The target is a PaaI family thioesterase from a bacterium of the Terrabacteria group, possibly a single domain of a longer protein. The site considered here combines helical surface, an acidic stretch where a strand turns into a loop, and a second loop with exposed backbone and a proline.

Target sequence: MRDVEESRRSGMWANLGARLTSEEEGLATVEACLTVERHGFSAGGAPFVHGGALAALADMAVASAAMTLAGPDQTIATVDLRVEYLRSATPGRLIADAQVRQRTNRLCFAQASVRQEDGTLVVEARSVLAYVRSPET

The binder is a nanobody (VHH), with this starting sequence: QVQLVESGGGLVQAGDSLRLSCAASGRTVPLDSSGWFRQAPGKERERVASILNKSDDTDYADSVKGRFTISRDNAKRTLYLQMNTLKPEDTAVYYCAARVAFFHTYWGQGTQVTVSS

Modelled complex:
Amino acid sequence: MRDVEESRRSGMWANLGARLTSEEEGLATVEACLTVERHGFSAGGAPFVHGGALAALADMAVASAAMTLAGPDQTIATVDLRVEYLRSATPGRLIADAQVRQRTNRLCFAQASVRQEDGTLVVEARSVLAYVRSPET
Amino acid sequence: QVQLVESGGGLVQAGDSLRLSCAASGRTVPLDSSGWFRQAPGKERERVASILNKSDDTDYADSVKGRFTISRDNAKRTLYLQMNTLKPEDTAVYYCAARVAFFHTYWGQGTQVTVSS
């Protein structure tokens, strides 16, 4: 059986150019440099970032925050992700900050904000994640 | 790389106490969580106790609550399991595990605990 962490390196993190830049118990920051070529589109001559890329970044951040509270034999599975798109995003460095709001034995309730490098808030997200037992070798 | 080595196992009588230790060596990286697990012959490995690195929030299996205590000594990079009022049902190989940053988990090789009646 393959390592669960190894499968998370299968491409989505690389496809977004995303990396986990900090973590604490219940907190995580994920950053990515998003490009119009790979993650966006042009409209009226102006470049924009696809909402799907912003949702993926938010998802990575809430999942990472939830993982900080997992036991060593646990992983997480996303149950729900709600994304509110507040402003159009332009290509560049996007920063997702996530925090756990509440945790039970089996569930984690988390939220994330996605901002442009200049601090402009472009996405708010909420998520419910389940703690499940990691596959063993 | 982080290496985990358990010690403190052995043969004891029912009602006795044992203290297991798990020493971390190798690269010094922050741990996110750690815990003790056990596997008896013919059974699946089960969680015994776990602890979060910063908050020291603990979680125990129902079968050991009130008898076992997990703790850490950060200065010695060591995780402990104090096992009191041991029962024959506690007989197993005990493993420690730790998850480090970026969600990688290391496991020890195990230490045998045998409780005779």

Residues are numbered sequentially along each chain, without an antibody numbering scheme. All structures and binding changes here are computed from a model's assessment of each interface, not measured. Each variant is built on, and compared with, the best design so far, called the working design.

## Variant 1

The binder's Ser33, in CDR1, hydrogen-bonds to the backbone of target Ala70 and rests against Gly71. Its Lys54, in CDR2, forms a salt bridge with target Glu24 and touches Glu25, bonding to it through the backbone. What does S33T + K54H do?

The predicted effect is strongly negative, and the model cannot place the binder reliably. Histidine is shorter than lysine and mostly uncharged, so it probably gives up the salt bridge, while threonine's methyl group may fit poorly against the loop. Either swap could be responsible.

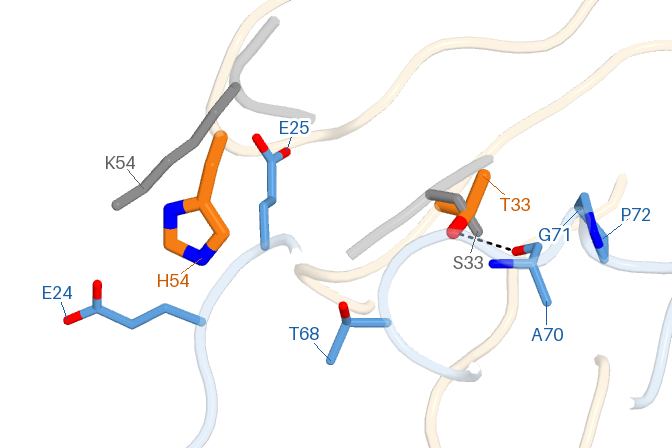
S33T + K54H near target Glu24, Glu25, Ala70 and Gly71, with old side chains in gray, new ones in orange and target residues in blue. These views use one predicted model apiece and draw its polar contacts as dashes; some don't hold up in repeat predictions, and the text doesn't count them.

## Variant 2

Binder Asn53 only grazes target Glu25, and Lys54 pairs with Glu24. In CDR3, binder Arg99 hydrogen-bonds to the backbone of target Met67, Ala70 and Gly71 and lies against Pro72. How does N53G + K54H + R99Y fare?

It is predicted to be very harmful, leaving no dependable pose. Tyrosine cannot reproduce arginine's fan of hydrogen-bond donors, the Lys54 charge is again removed, and glycine may loosen CDR2. Their separate costs are unknown.

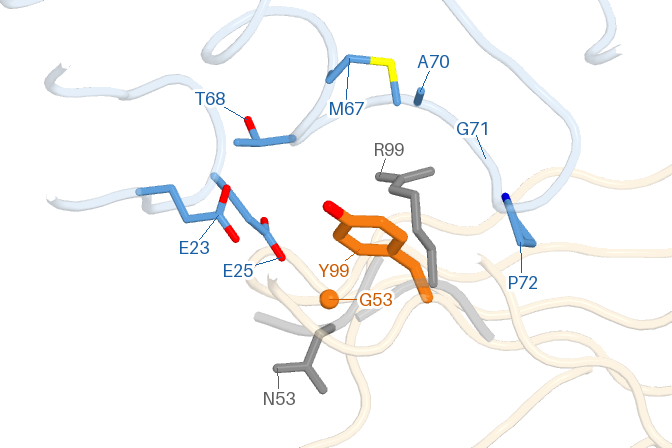
R99Y and N53G, overlaid on the earlier design's pose, near target Glu25, Met67, Ala70 and Gly71.

## Variant 3

Binder Ser34, in CDR1, makes only marginal contact with target Pro72. What happens with S34W?

The predicted effect is negative, and the binding position becomes uncertain. An aromatic ring can stack on proline, but this arrangement of the interface may not accommodate so large a side chain.

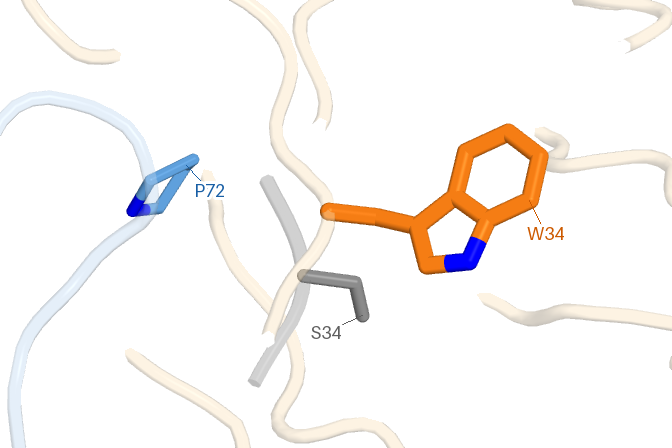
S34W beside target Pro72.

## Variant 4

What does R99L do by itself, replacing the binder arginine that bonds to the backbone of target Met67, Ala70 and Gly71?

This swap is predicted to be very harmful, and no convincing complex emerges. Leucine offers hydrophobic contact but no side-chain hydrogen bonds. Backbone carbonyls at the end of a helix are good partners for a positively charged donor, which is probably why arginine suits this spot.

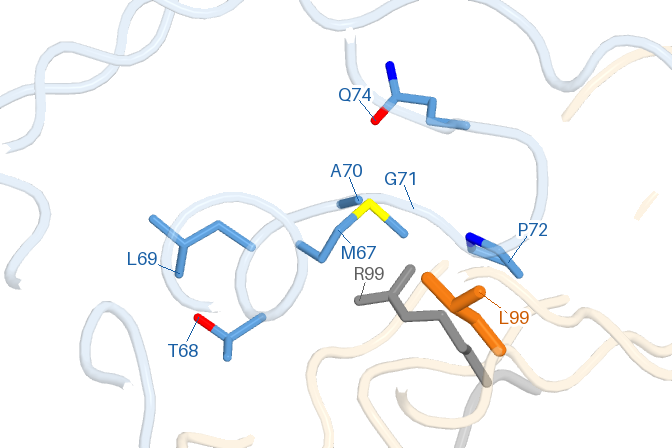
R99L among target Met67, Ala70, Gly71 and Pro72.

## Variant 5

Binder Leu52, in CDR2, sits against target Glu25 and Leu69, while Ala98, in CDR3, just brushes Pro72. What follows from L52R + A98W?

The predicted effect is strongly negative, with the pose left unresolved. Arginine puts a charge where two leucines met, and tryptophan may overfill the space at the base of CDR3. Neither explanation is tested alone.

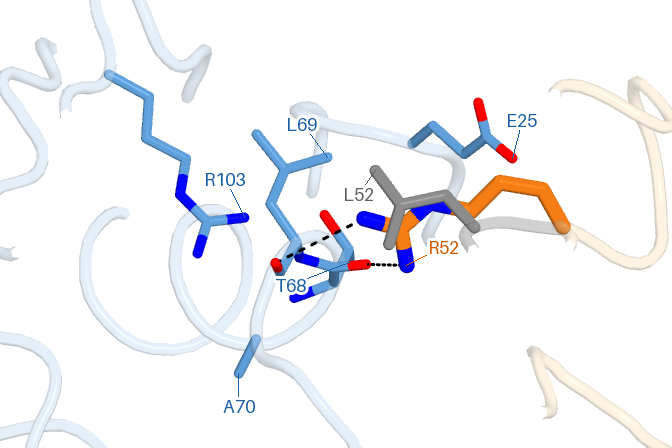
L52R near target Glu25, Leu69 and Arg103.

## Variant 6

Binder Leu52 contacts target Glu25 and Leu69, and Phe103, in CDR3, leans on target Ser64 and Met67. How does L52W + F103L compare?

The pair is predicted to be harmful, and the model is unsure where the binder sits. Both positions stay hydrophobic, so shape is the likelier problem. Tryptophan could be too bulky beside target Leu69, though the swaps cannot be separated here.

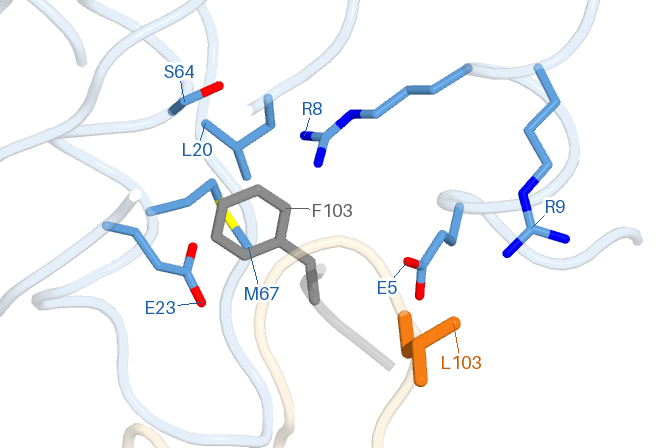
F103L, overlaid on the earlier design's pose, near target Leu20, Ser64 and Met67.

## Variant 7

Binder Asp32, in CDR1, lies close to the like-charged target Glu23. Binder Phe102, in CDR3, rests on target Leu20. What is the effect of D32F + F102G?

The predicted effect is positive, and both swaps enter the working design. Phe32 lies against target Glu23, Glu24 and Thr68, while Gly102 only skims Val4, Arg8 and Glu23. Binder Ser33 gains contact with target Pro72, although the salt bridge from binder Arg45 to target Glu136 disappears.

Replacing charge repulsion with a packed ring is a plausible source of the gain. Glycine may also let CDR3 settle differently, so neither swap can take the credit alone.

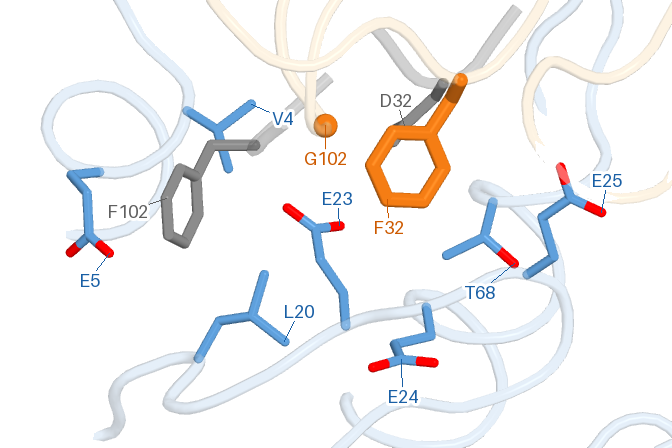
D32F + F102G near target Leu20, Glu23, Glu24 and Thr68.

## Variant 8

Binder Ser33 bonds to the backbone of target Ala70 and touches Gly71 and Pro72. Binder Asp56, in CDR2, has no steady partner, and Phe103 now contacts target Val4. What does S33N + D56G + F103L bring?

The combination is predicted to be helpful and is carried forward. Asn33 bonds to the backbone of target Leu69 and lies along Ala70 and Gly71. Leu103 nestles among target Val4, Ser64, Met67 and Thr68, while Gly56 stays out of contact. Target Pro72 gains binder Trp107 as a neighbor but loses its contact with Arg99 and its hydrogen bond with Thr105.

Leucine may fit the helical surface better than a flat ring, and asparagine reaches a different backbone partner. Since F103L also appeared in variant 6, that loss may reflect Trp52 or the earlier surroundings.

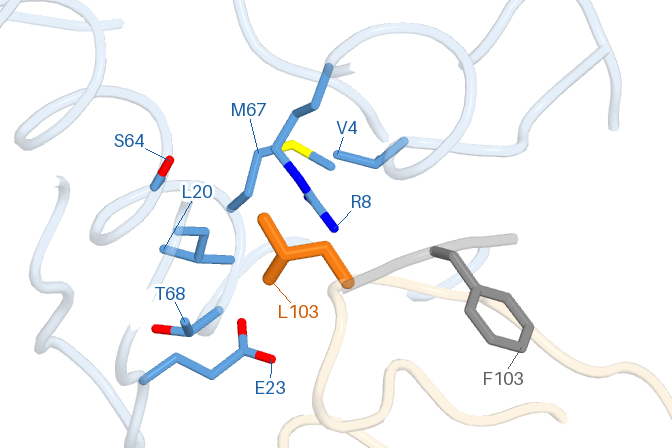
F103L among target Val4, Ser64, Met67 and Thr68.

## Variant 9

Binder Thr105, in CDR3, lies against target Pro72. How does T105F turn out?

The predicted effect is strongly negative. Phe105 still touches Pro72, so the contacts do not explain the drop. The larger ring might disturb the shape of CDR3.

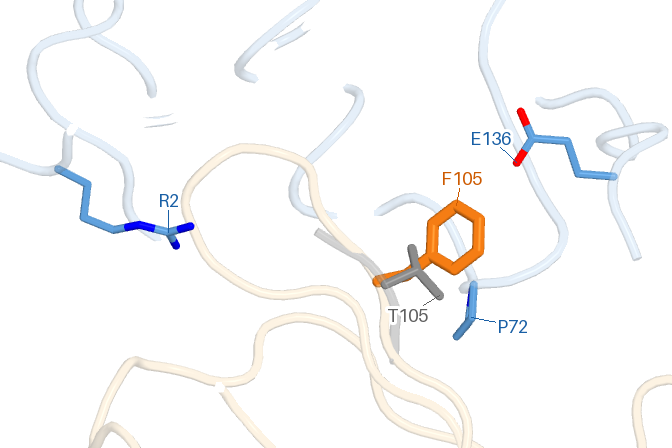
T105F near target Pro72, Arg2 and Glu136.

## Variant 10

In the current working design, binder Ser34 has no steady contact with the target. What does S34W do in this setting?

Here it is predicted to be helpful, and it joins the working design. Trp34 only brushes target Pro72, too little to explain the gain, though it may support the neighboring binder loops. The same swap was unfavorable in variant 3, so its value evidently depends on the surrounding residues.

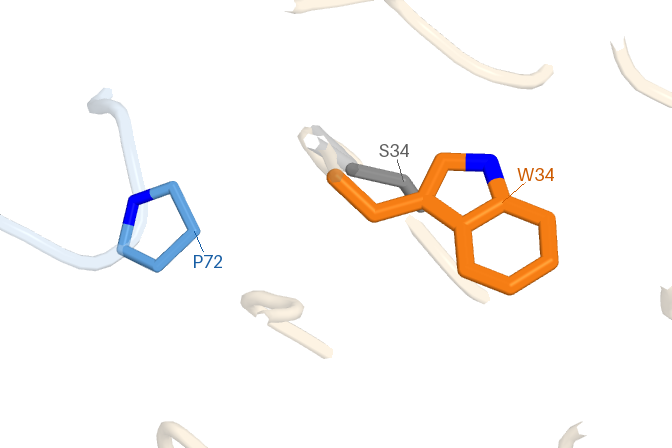
S34W next to target Pro72.

## Variant 11

Binder Ser55 and Gly102 make backbone hydrogen bonds to target Glu25 and Glu23, respectively. Binder Arg99 bonds to the backbone of target Met67, Ala70, Gly71 and now Gln74. What comes of S55P + R99G + G102D?

The set is predicted to be very harmful, and no trustworthy pose is found. Each swap has a plausible cost: proline lacks a backbone NH, glycine removes arginine's donors, and aspartate brings negative charge toward target Glu23.

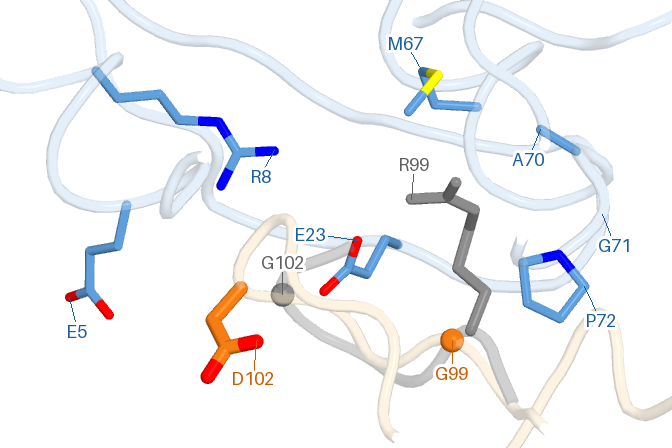
R99G and G102D, overlaid on the earlier design's pose, near target Glu23, Met67, Ala70 and Gly71.

## Variant 12

Binder Phe32 covers target Glu23, Glu24 and Thr68, and Asn33 bonds to the backbone of target Leu69. Binder Leu103 touches target Val4, Leu20, Ser64, Met67 and Thr68. What about F32D + N33E + L103I?

The predicted effect is strongly negative, with the binder's placement in doubt. Asp32 likely restores the repulsion with target Glu23, and Glu33 adds another negative charge while being unable to donate to a backbone carbonyl. Isoleucine's different branching may contribute too.

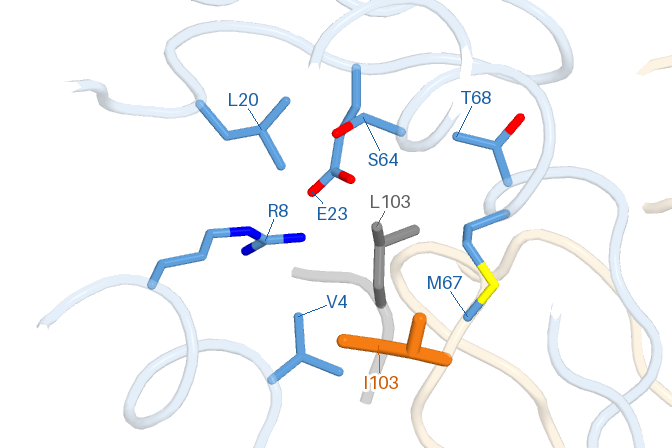
L103I, overlaid on the earlier design's pose, near target Val4, Leu20, Ser64, Met67 and Thr68.

## Variant 13

Binder Asn33 bonds to the backbone of target Leu69 and contacts Ala70 and Gly71. What does N33T change?

It is predicted to be harmful. Thr33 touches target Leu69 and Ala70, but bonds to the backbone of Ala70 instead. Binder Arg99 loses its bond to target Met67 and its packing against Ala70, and binder Glu44 loses a salt bridge with target Arg133. Asparagine's longer reach seems to hold the loop in a position that suits these other contacts.

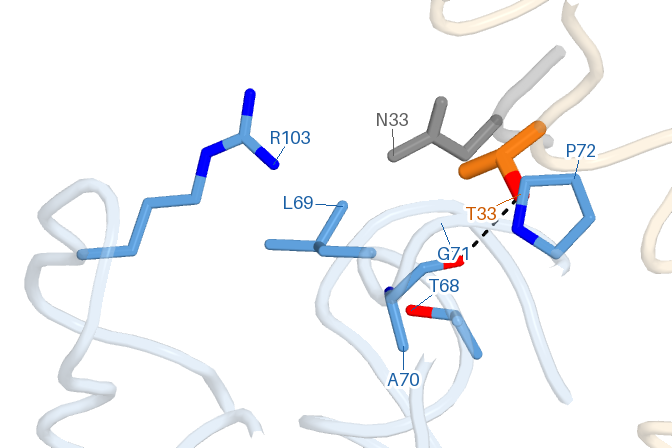
N33T beside target Leu69, Ala70 and Gly71.

## Variant 14

Binder Arg99 bonds to the target backbone at Met67, Ala70, Gly71 and Gln74, and Leu103 sits among target Val4, Leu20, Ser64, Met67 and Thr68. How does R99M + L103Y fare?

The predicted effect is negative. Met99 touches target Met67 and Pro72 without hydrogen bonding. Tyr103 keeps contact with target Leu20, Ser64 and Met67 and forms hydrogen bonds to Glu23 and Ser64. Binder Asn33 gains a bond to the backbone of target Ala70, while Trp107 leaves Pro72. The new bonds probably fail to make up for those arginine provided, although tyrosine's own effect is not isolated.

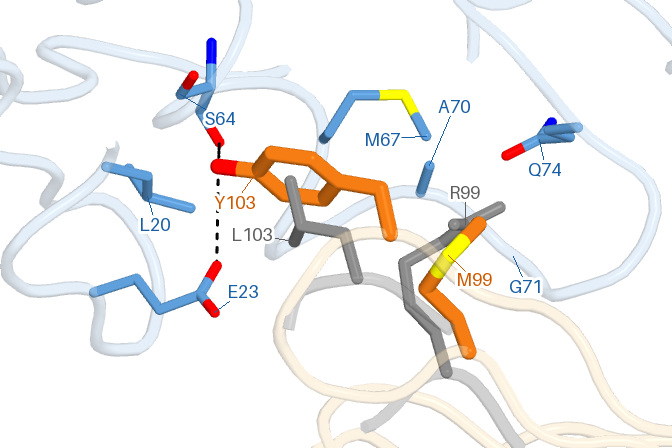
R99M + L103Y near target Glu23, Ser64, Met67 and Ala70.

## Variant 15

Binder Asn33 and Arg99 both bond to the target backbone in the stretch from Met67 to Gln74. What is the result of N33Y + R99T?

The pair is predicted to be very harmful. Tyr33 lies over target Ala70, Gly71 and Pro72 without a hydrogen bond, and Thr99 bonds only to the backbone of Ala70. Ring packing and a short hydroxyl side chain appear to be poor substitutes for the earlier network.

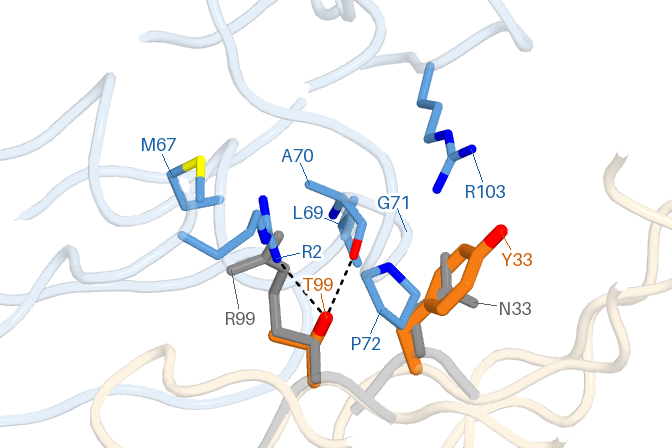
N33Y + R99T near target Met67, Leu69, Ala70, Gly71 and Pro72.

## What the target favors

The best design is variant 10, which carries D32F + S33N + S34W + D56G + F102G + F103L. Its interface is modelled with confidence, and its predicted binding is far better than that of the starting nanobody.

Final sequence: QVQLVESGGGLVQAGDSLRLSCAASGRTVPLFNWGWFRQAPGKERERVASILNKSGDTDYADSVKGRFTISRDNAKRTLYLQMNTLKPEDTAVYYCAARVAGLHTYWGQGTQVTVSS

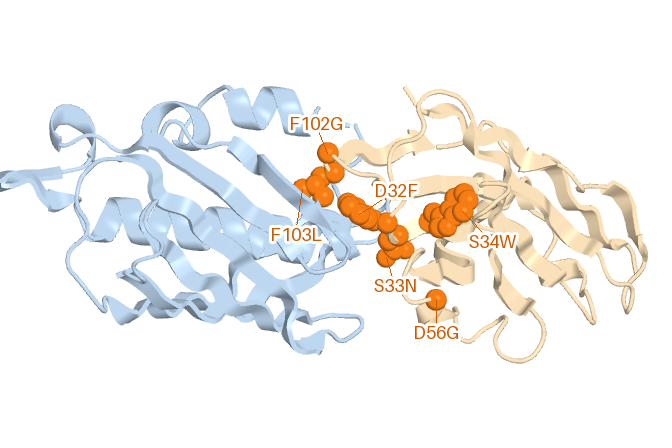
The whole final complex, with the target in pale blue, the binder in pale orange and side chains that differ from the start as orange spheres.

Above all, the predictions favor hydrogen-bond donors facing the target backbone from Met67 to Gln74. Binder Arg99 and Asn33 supply them, and each does better than the replacement tested alone at its position.

At the target's acidic stretch, Glu23 to Glu25, the favored design offers an uncharged ring at binder position 32, a positive Lys54, and backbone hydrogen bonds from CDR2 and Gly102. Medium-sized hydrophobic side chains appear to suit the nonpolar patches, with binder Leu52 on target Leu69 and Leu103 among target Val4, Leu20 and Met67. These preferences rest on combined swaps and are less certain.

Around target Pro72, the modelled interface uses binder Phe37, Ala97, Thr105 and Trp107, and Trp34 helps only in the later setting. The predictions argue against phenylalanine at binder position 105, against giving up Arg99 or Asn33, and, more tentatively, against extra bulk at position 52 or negative charge near the target's glutamates.